Biochemist: A valine on a helix, flanked by other greasy side chains, marks the site on our target, a bacterial carrier domain-containing protein. The binder is a nanobody.

Target sequence: MSLDTRLRSIFNTVLEIDASLPDSSLRYQETPGWDSLGAVLLISSIEEEFRIEIDTDRALKMETFDGAAQMLRELGVPD

Starting nanobody: QVQLQESGGGLVQAGGSLRLSCTTSGFTDDYEVDSWFRQAPGEEREFVGAILWSRGLQDYADSVKGRFTISRDNAKNTFYLQMNSLKTEDTAVYYCARVGFDSGRQPQFVWGQGTQVTVSS

The predicted pose of the binder on its target:
């Protein structure tokens, strides 16, 4: 599965959001469930899925789905 | 069996401080997120703060930012909520919660029983 597909599955599961929403619409503090708690839970689940470490600065800048995908690419997660 | 038990609640004057404890027992490895919630009479339970221990990533509700801090003591299997500059609006039953993920990556919460905090003017 692609990086984007794996990442979207985490968002859908952790935040319990509608799978039909476009990736580009997912935004911190706007998407239902993506509040402060949701953000912490997303980081935890992403680290476990991709077996990576996400430093606090990157975690605090994760505000969109596309931004999260780009962050993972920068950390070396292959497409 | 996994259990969480809060302690340290009570009556405190506005402007004062209080430290809540959450003692954990029966947990195996692989929990990553500890948190605090509160519920005032007639209201829904609301998020207070959470911490992802692996990175020290923490966040808090806007109403408590700068006043409340989560910490832990692993030797005592306990995590804490330090509450400073308390306001009457902070009056609530406070619950600790621990979050793990099941095999489908769904968040699963384990809740404590609650401890009453009353802030008087």
């Amino acid at each position: 599965m692609s990086l984007d597909t794996r990442l979207r599955s985490i968002f859908n599961t952790v935040l319990e959001i509608d799978a039909s929403l476009p990736d580009s619409s997912l935004r911190y503090q706007e998407t239902p469930g993506w509040d402060s708690l949701g953000a912490v839970l997303l980081i935890s689940s992403i680290e476990e899925e991709f077996r990576i470490e996400i430093d606090t600065d990157r975690a605090l800048k994760m505000e969109t789905f596309d931004g999260a995908a780009q962050m993972l690419r920068e950390l070396g997660v292959p497409d | 069996q996994v259990q969480l038990q809060e302690s340290g609640g009570g009556l405190v004057q506005a402007g004062g401080s209080l430290r809540l404890s959450c003692t954990t027992s029966g947990f195996t490895d692989d929990y990553e997120v500890d948190s605090w919630f509160r519920q005032a009479p007639g209201e829904e339970r609301e998020f207070v703060g959470a911490i992802l221990w692996s990175r020290g990533l923490q966040d808090y509700a806007d109403s408590v930012k700068g006043r409340f801090t989560i910490s832990r003591d692993n030797a005592k299997n306990t995590f804490y909520l330090q509450m400073n500059s308390l306001k009457t609006e902070d009056t609530a039953v406070y619950y600790c919660a621990r979050v793990g993920f099941d095999s489908g990556r769904q968040p699963q919460f384990v809740w404590g029983q609650g401890t009453q905090v009353t802030v008087s003017s």

How do they meet?

Structural biologist: The nanobody's three CDR loops and some framework cover target L37, V40, L41 and I43, with target E47 and E53 at an acidic rim. All structures and binding effects here are computed estimates, untested by experiment. Numbering runs sequentially along each chain, and swaps are always in the nanobody.

Biochemist: Does L57I+P107V bind more strongly than the starting design?

Structural biologist: No, predicted binding is far weaker, so the start remains the running best. L57 in CDR2 lay against target V40, I43, A59 and L60, and P107 in CDR3 against target V14 and L41. The mutant has no reliable pose, so neither swap can be singled out.

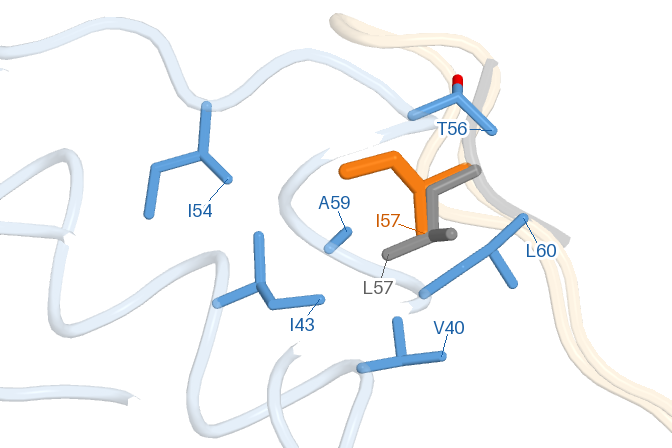
L57I is shown with the old side chain gray, the new one orange, and target V40, I43, A59 and L60 blue. These views use one predicted model apiece and draw its polar contacts as dashes; some don't hold up in repeat predictions, and the text doesn't count them.

Biochemist: Would W53A+L57Y be a gain or a loss?

Structural biologist: A predicted gain, and both swaps carry forward. Position 53 has no steady contact either way, while Y57 covers leucine's patch, perhaps more fully with its ring. Nanobody A50 now meets target V40 and Y60 makes a backbone hydrogen bond to target S36, though R55 loses its salt bridge to target E47. Either swap could be responsible.

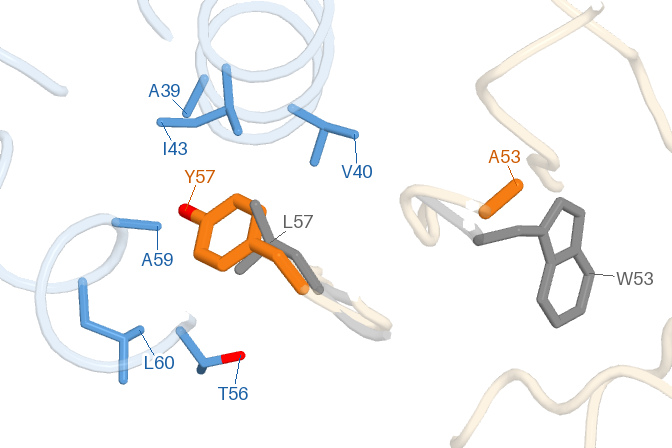
W53A+L57Y is shown with target V40, I43, A59 and L60.

Biochemist: Does binding survive S54R intact?

Structural biologist: Yes, it is predicted to stay about level, and the swap isn't kept. Serine's hydrogen bond to target E47 goes and arginine finds no steady partner, while nanobody L52 picks up target V40. That hydrogen bond appears dispensable.

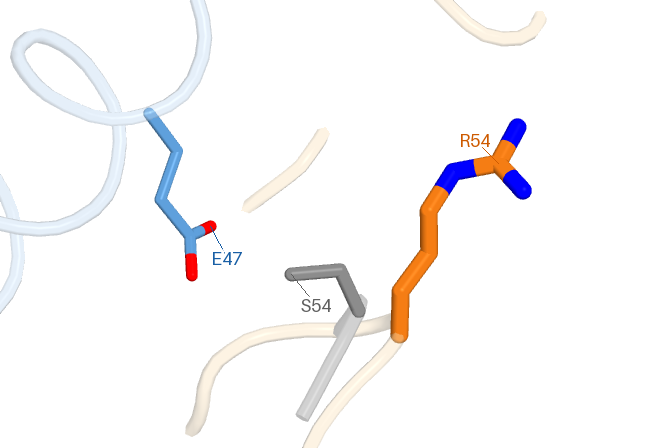
S54R is shown with target E47.

Biochemist: Which direction does binding move with Y57N+F101T?

Structural biologist: Sharply downward in the prediction. Y57 covered the hydrophobic patch around target I43, and F101 in CDR3 rested on target V14, L41, S44 and S45. No dependable pose emerges with both rings replaced by small polar groups, plausibly because too much nonpolar contact is lost.

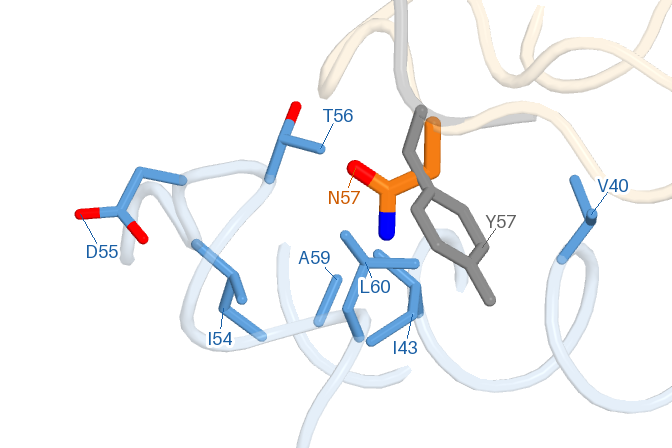
Y57N is overlaid on the earlier pose, near target V40, I43, A59 and L60.

Biochemist: Does L52Q+D59I bring stronger binding than the running best?

Structural biologist: No, modelled binding roughly matches it. Position 52 trades packing against target I43 and S44 for contact with V40 and hydrogen bonds to S44 and E47. Position 59 gives up hydrogen bonds to target Y28 and S36 but lies against S36 and V40. With neighboring contacts also reshuffled, gains and losses may cancel.

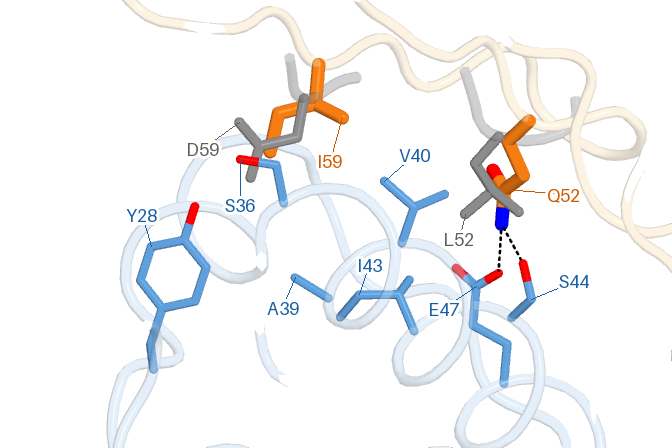
L52Q+D59I is shown with target Y28, S36, V40, S44 and E47.

Biochemist: Is Y57W+F109H a gain or a loss?

Structural biologist: A predicted loss. W57 holds target V40 and A59 and reaches T56, but lets go of I43 and L60, suggesting that the larger ring fits less well. H109 only grazes target L37, where phenylalanine sat against it. Both swaps may contribute.

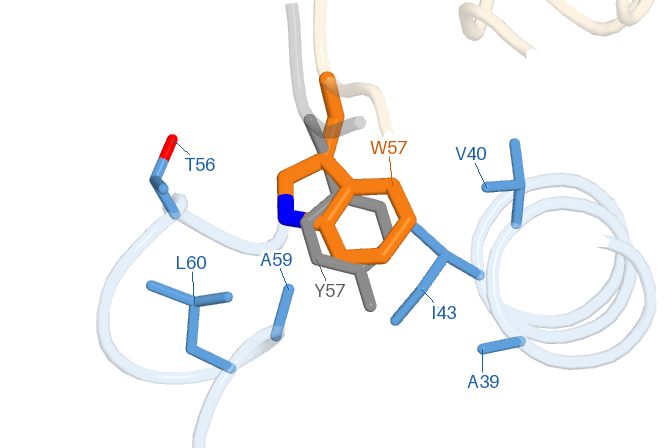
Y57W is shown with target V40, I43, T56, A59 and L60.

Biochemist: Does binding come through R55I+V99K intact?

Structural biologist: No, it is expected to weaken. I55 touches target I54 but cannot keep arginine's salt bridge to target E53. K99 still meets target L41, as valine did, yet brings a charge to a greasy surface. Either could be costly.

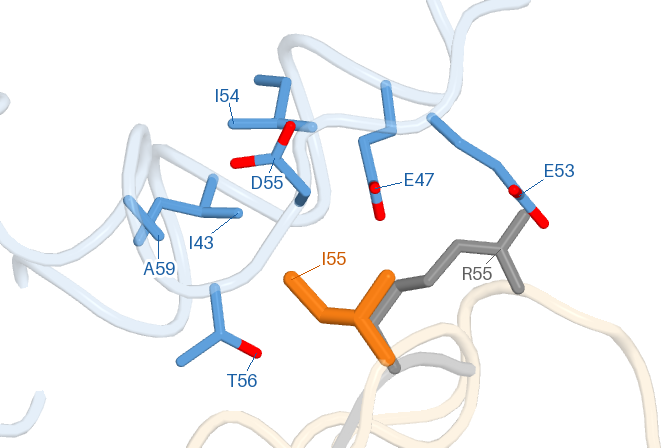
R55I is shown with target E47, E53, I54 and D55.

Biochemist: Which way does binding go with R55K?

Structural biologist: Nowhere; the prediction is about flat. Lysine exchanges the salt bridge to target E53 for one to E47 and hydrogen bonds to the target's I54 backbone, while nanobody S54 loses its bond to target E47. The acidic rim seems to accept either positive side chain.

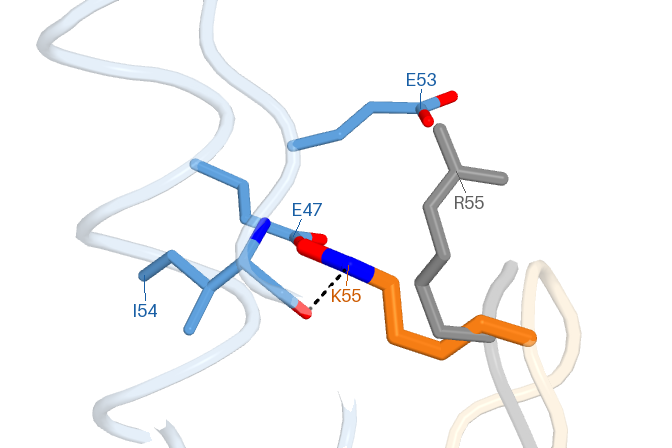
R55K is shown with target E47, E53 and I54.

Biochemist: Does V33S+Y57D strengthen binding?

Structural biologist: No, computed binding weakens, and the pose changes. V33 in CDR1 sat on target V40 and L41, whereas serine hydrogen bonds to target S36. D57 has no lasting contact where tyrosine covered a whole patch. Polar replacements probably suit this hydrophobic face poorly.

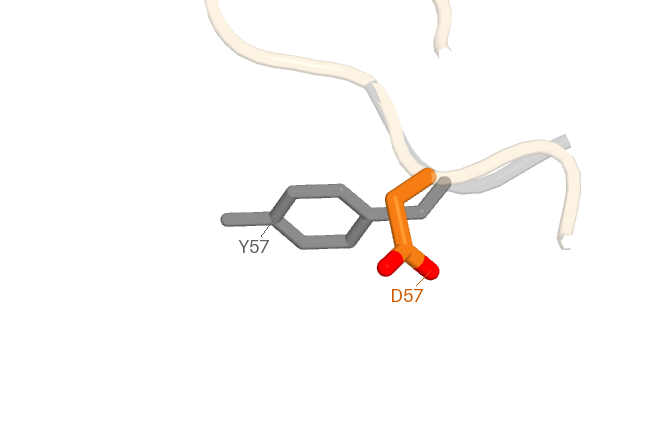
Y57D is shown with the old binder laid onto the new pose and no target residue near enough to draw.

Biochemist: Would V33Y+G104V help or hurt?

Structural biologist: It is predicted to hurt badly, leaving no trustworthy pose. Tyrosine may be too bulky for valine's place against target V40 and L41. G104 only brushed target T13, but replacing glycine could also restrict the shape of CDR3.

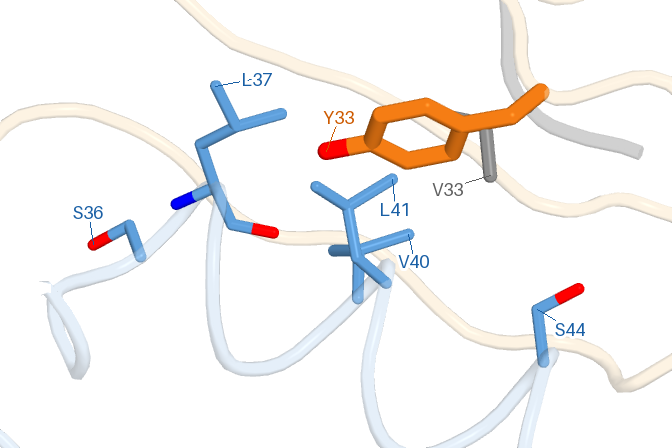
V33Y is overlaid on the earlier pose, near target L37, V40 and L41.

Biochemist: Does binding withstand E32I+G104P?

Structural biologist: Yes, it is essentially unchanged in the model. E32 hardly reached target S44 and isoleucine makes no steady contact, while proline skims target T13 as glycine did. Nanobody Y31 gains contacts with target S44, E47 and E48, without evident net benefit.

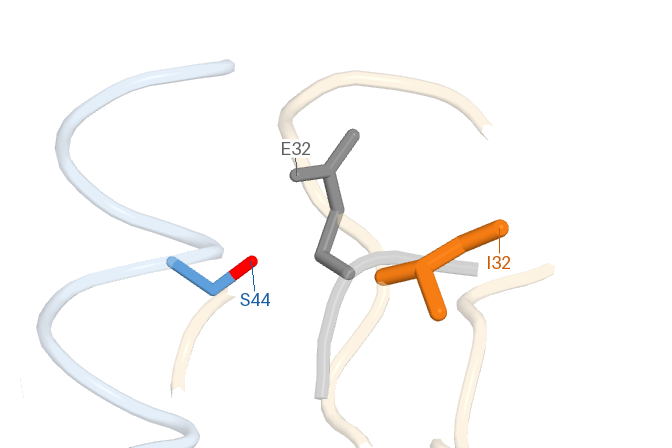
E32I is shown with target S44.

Biochemist: Where does A50I+Q106N take binding?

Structural biologist: Far downward, by prediction. A50 sat directly against target V40, and Q106 against target T13. Isoleucine may not fit where a methyl group did, but the mutant cannot be placed with confidence, and the shorter side chain at 106 may also matter.

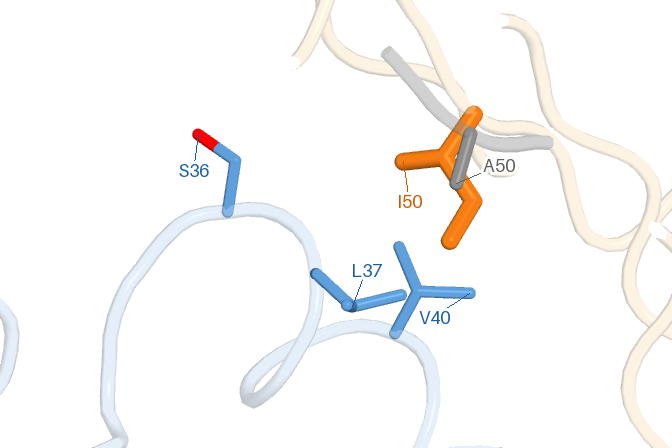
A50I is shown with target S36, L37 and V40.

Biochemist: Does R55K+R105T outdo the running best?

Structural biologist: No, predicted binding is about equal. This time K55 preserves the salt bridge to target E53. T105 loses arginine's bridge to target E49 and only brushes target T13 and V14, so that charge pair seems to add little.

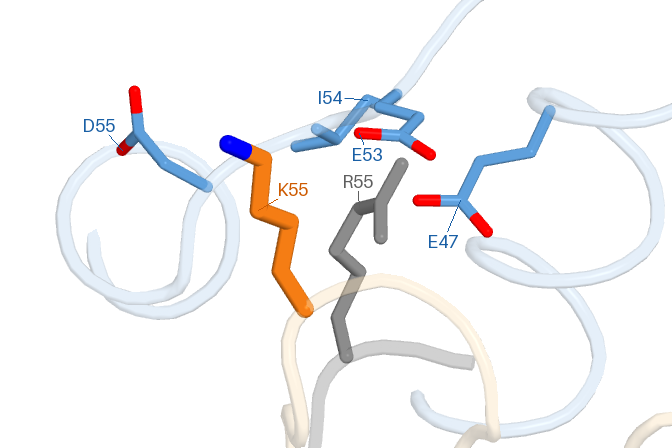
R55K is shown with target E47, E53, I54 and D55.

Biochemist: Would Y57F+V99I be a gain or a loss?

Structural biologist: A computed gain, making this the running best. F57 keeps target V40, I43, A59 and L60, and I99 keeps target L41, though nanobody D59 loses its hydrogen bond to target S36. Dropping a hydroxyl and adding a carbon may both suit these nonpolar partners, but their shares can't be separated.

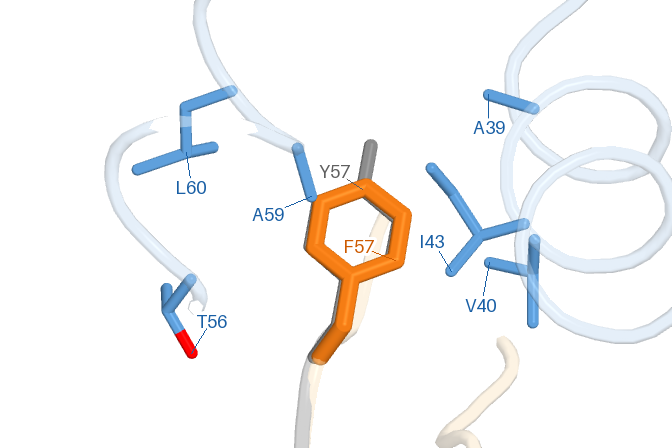
Y57F is shown with target V40, I43, A59 and L60.

Biochemist: Does binding survive L52T+R105G?

Structural biologist: Yes, and it is predicted to improve greatly, so both swaps stay. T52 retains target I43 but leaves S44, and G105 gives up the bridge to target E49, scarcely touching T13 and V14. Nanobody Y31 gains target E47 and a backbone hydrogen bond to S44, and F57 adds target A39. Smaller residues may let the loops settle, though the contacts don't fully explain so large a gain.

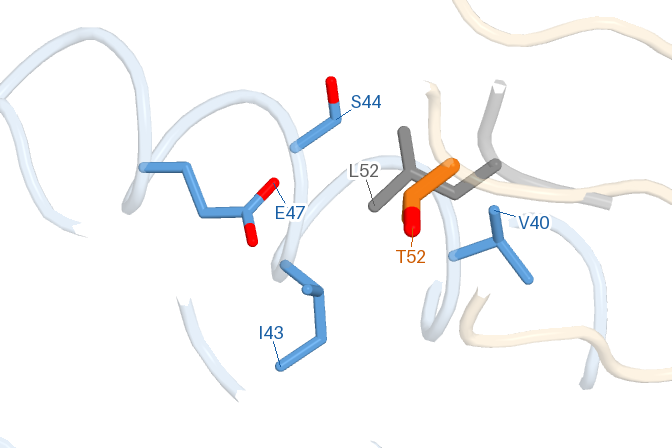
L52T is shown with target V40, I43, S44 and E47.

Biochemist: Which direction does binding move with A50K?

Structural biologist: Steeply downward in the model, with no credible pose. Alanine was tucked against target V40, where a long, charged side chain probably finds neither room nor a partner. This single swap supports the suspicion that position 50 needs to be small.

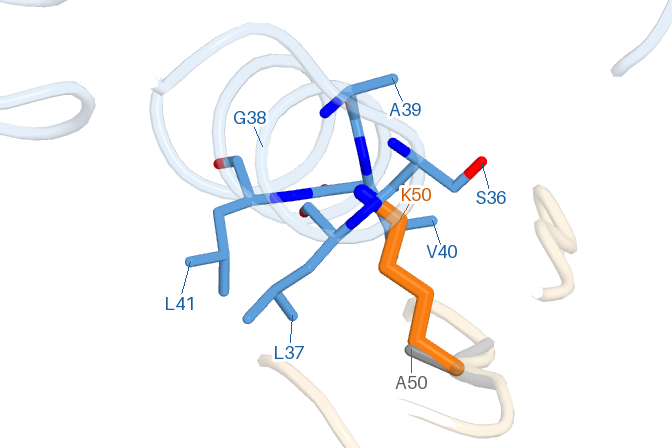
A50K is overlaid on the earlier pose, near target S36, L37, V40 and L41.

Biochemist: Does E32Y bring about stronger binding?

Structural biologist: Yes, stronger binding is predicted, and it joins the running best. Glutamate had no steady contact, whereas Y32 makes a backbone hydrogen bond to target S44. Nanobody Y31 loses its equivalent bond, and P107 leaves target L41. Removing a negative charge near the acidic rim might help, but the earlier E32I mutant did that without a gain, so charge alone is a doubtful explanation.

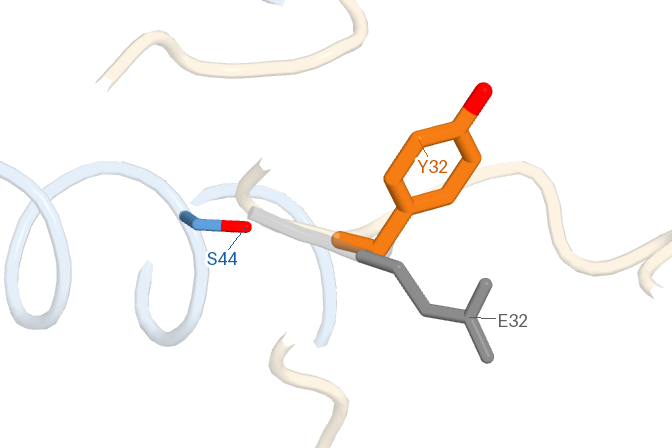
E32Y is shown with target S44.

Biochemist: Is G105I+Q106R a gain or a loss?

Structural biologist: Neither, by prediction, so it isn't kept. R106 replaces glutamine's contact with target T13 by a salt bridge to target E16, while position 105 stays at the fringe. Nanobody D59 regains its bond to target S36. Exposed salt bridges often yield little because water competes for the charges, which may apply here.

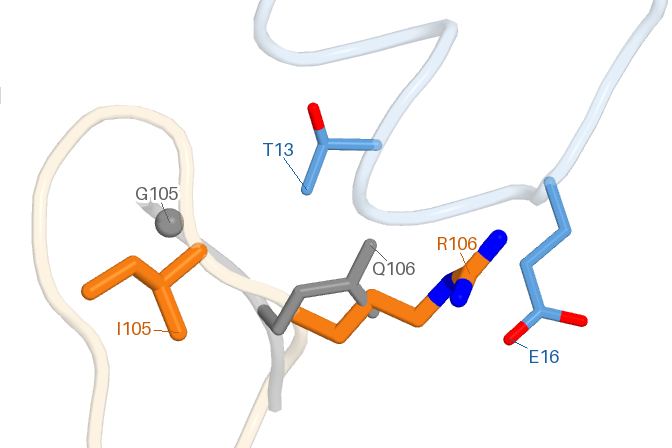
G105I+Q106R is shown with target T13 and E16.

Biochemist: Does binding stay intact with Y31R+G105V?

Structural biologist: No, modelled binding weakens greatly. Y31 spread across target E47, E48 and R51, while arginine meets only E48, and nanobody S54 and R55 lose packing against target E53. V105, like glycine, hardly touches the target. That points toward the lost ring, although this pair doesn't isolate it.

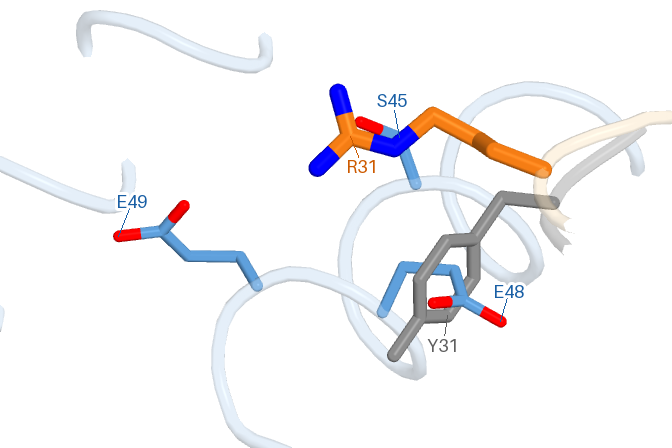
Y31R is shown with the old binder laid onto the new pose, near target S45, E48 and E49.

Biochemist: Which design is best overall?

Structural biologist: The one carrying E32Y+L52T+W53A+L57F+V99I+R105G. It is predicted to bind far better than the start, with a confidently modelled interface.

Its sequence: QVQLQESGGGLVQAGGSLRLSCTTSGFTDDYYVDSWFRQAPGEEREFVGAITASRGFQDYADSVKGRFTISRDNAKNTFYLQMNSLKTEDTAVYYCARIGFDSGGQPQFVWGQGTQVTVSS

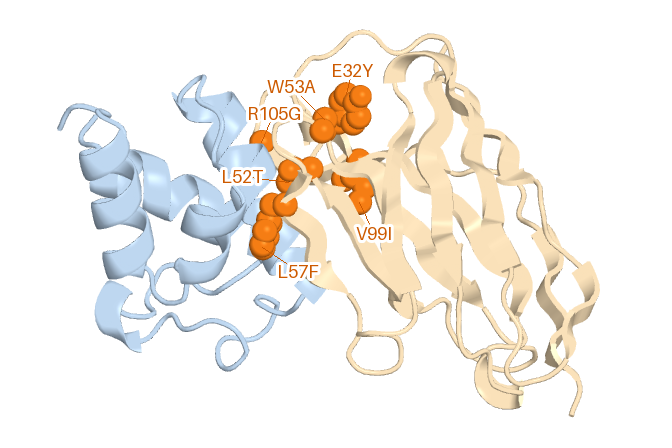
The final complex is shown with the target pale blue, the binder pale orange, and side chains that differ from the start as orange spheres.

Biochemist: So what does this target want from a binder?

Structural biologist: The predictions favor closely fitted nonpolar cover for its helical face. That means phenylalanine at nanobody position 57 over target V40, I43, A59 and L60, with nanobody V33, I99 and F101 around target L41. They favor small residues alongside: alanine at 50 against target V40, and threonine at 52, whose gain came together with glycine at 105. At the rim, they favor tyrosines at nanobody positions 31 and 32, and arginine or lysine at 55 facing the target's acids.

They disfavor bulk at nanobody position 50 and, judging from paired swaps, tyrosine or serine at 33, tryptophan at 57, and charged or small polar residues over the hydrophobic center. Salt bridges from CDR3 to the edge of the site bring little predicted benefit.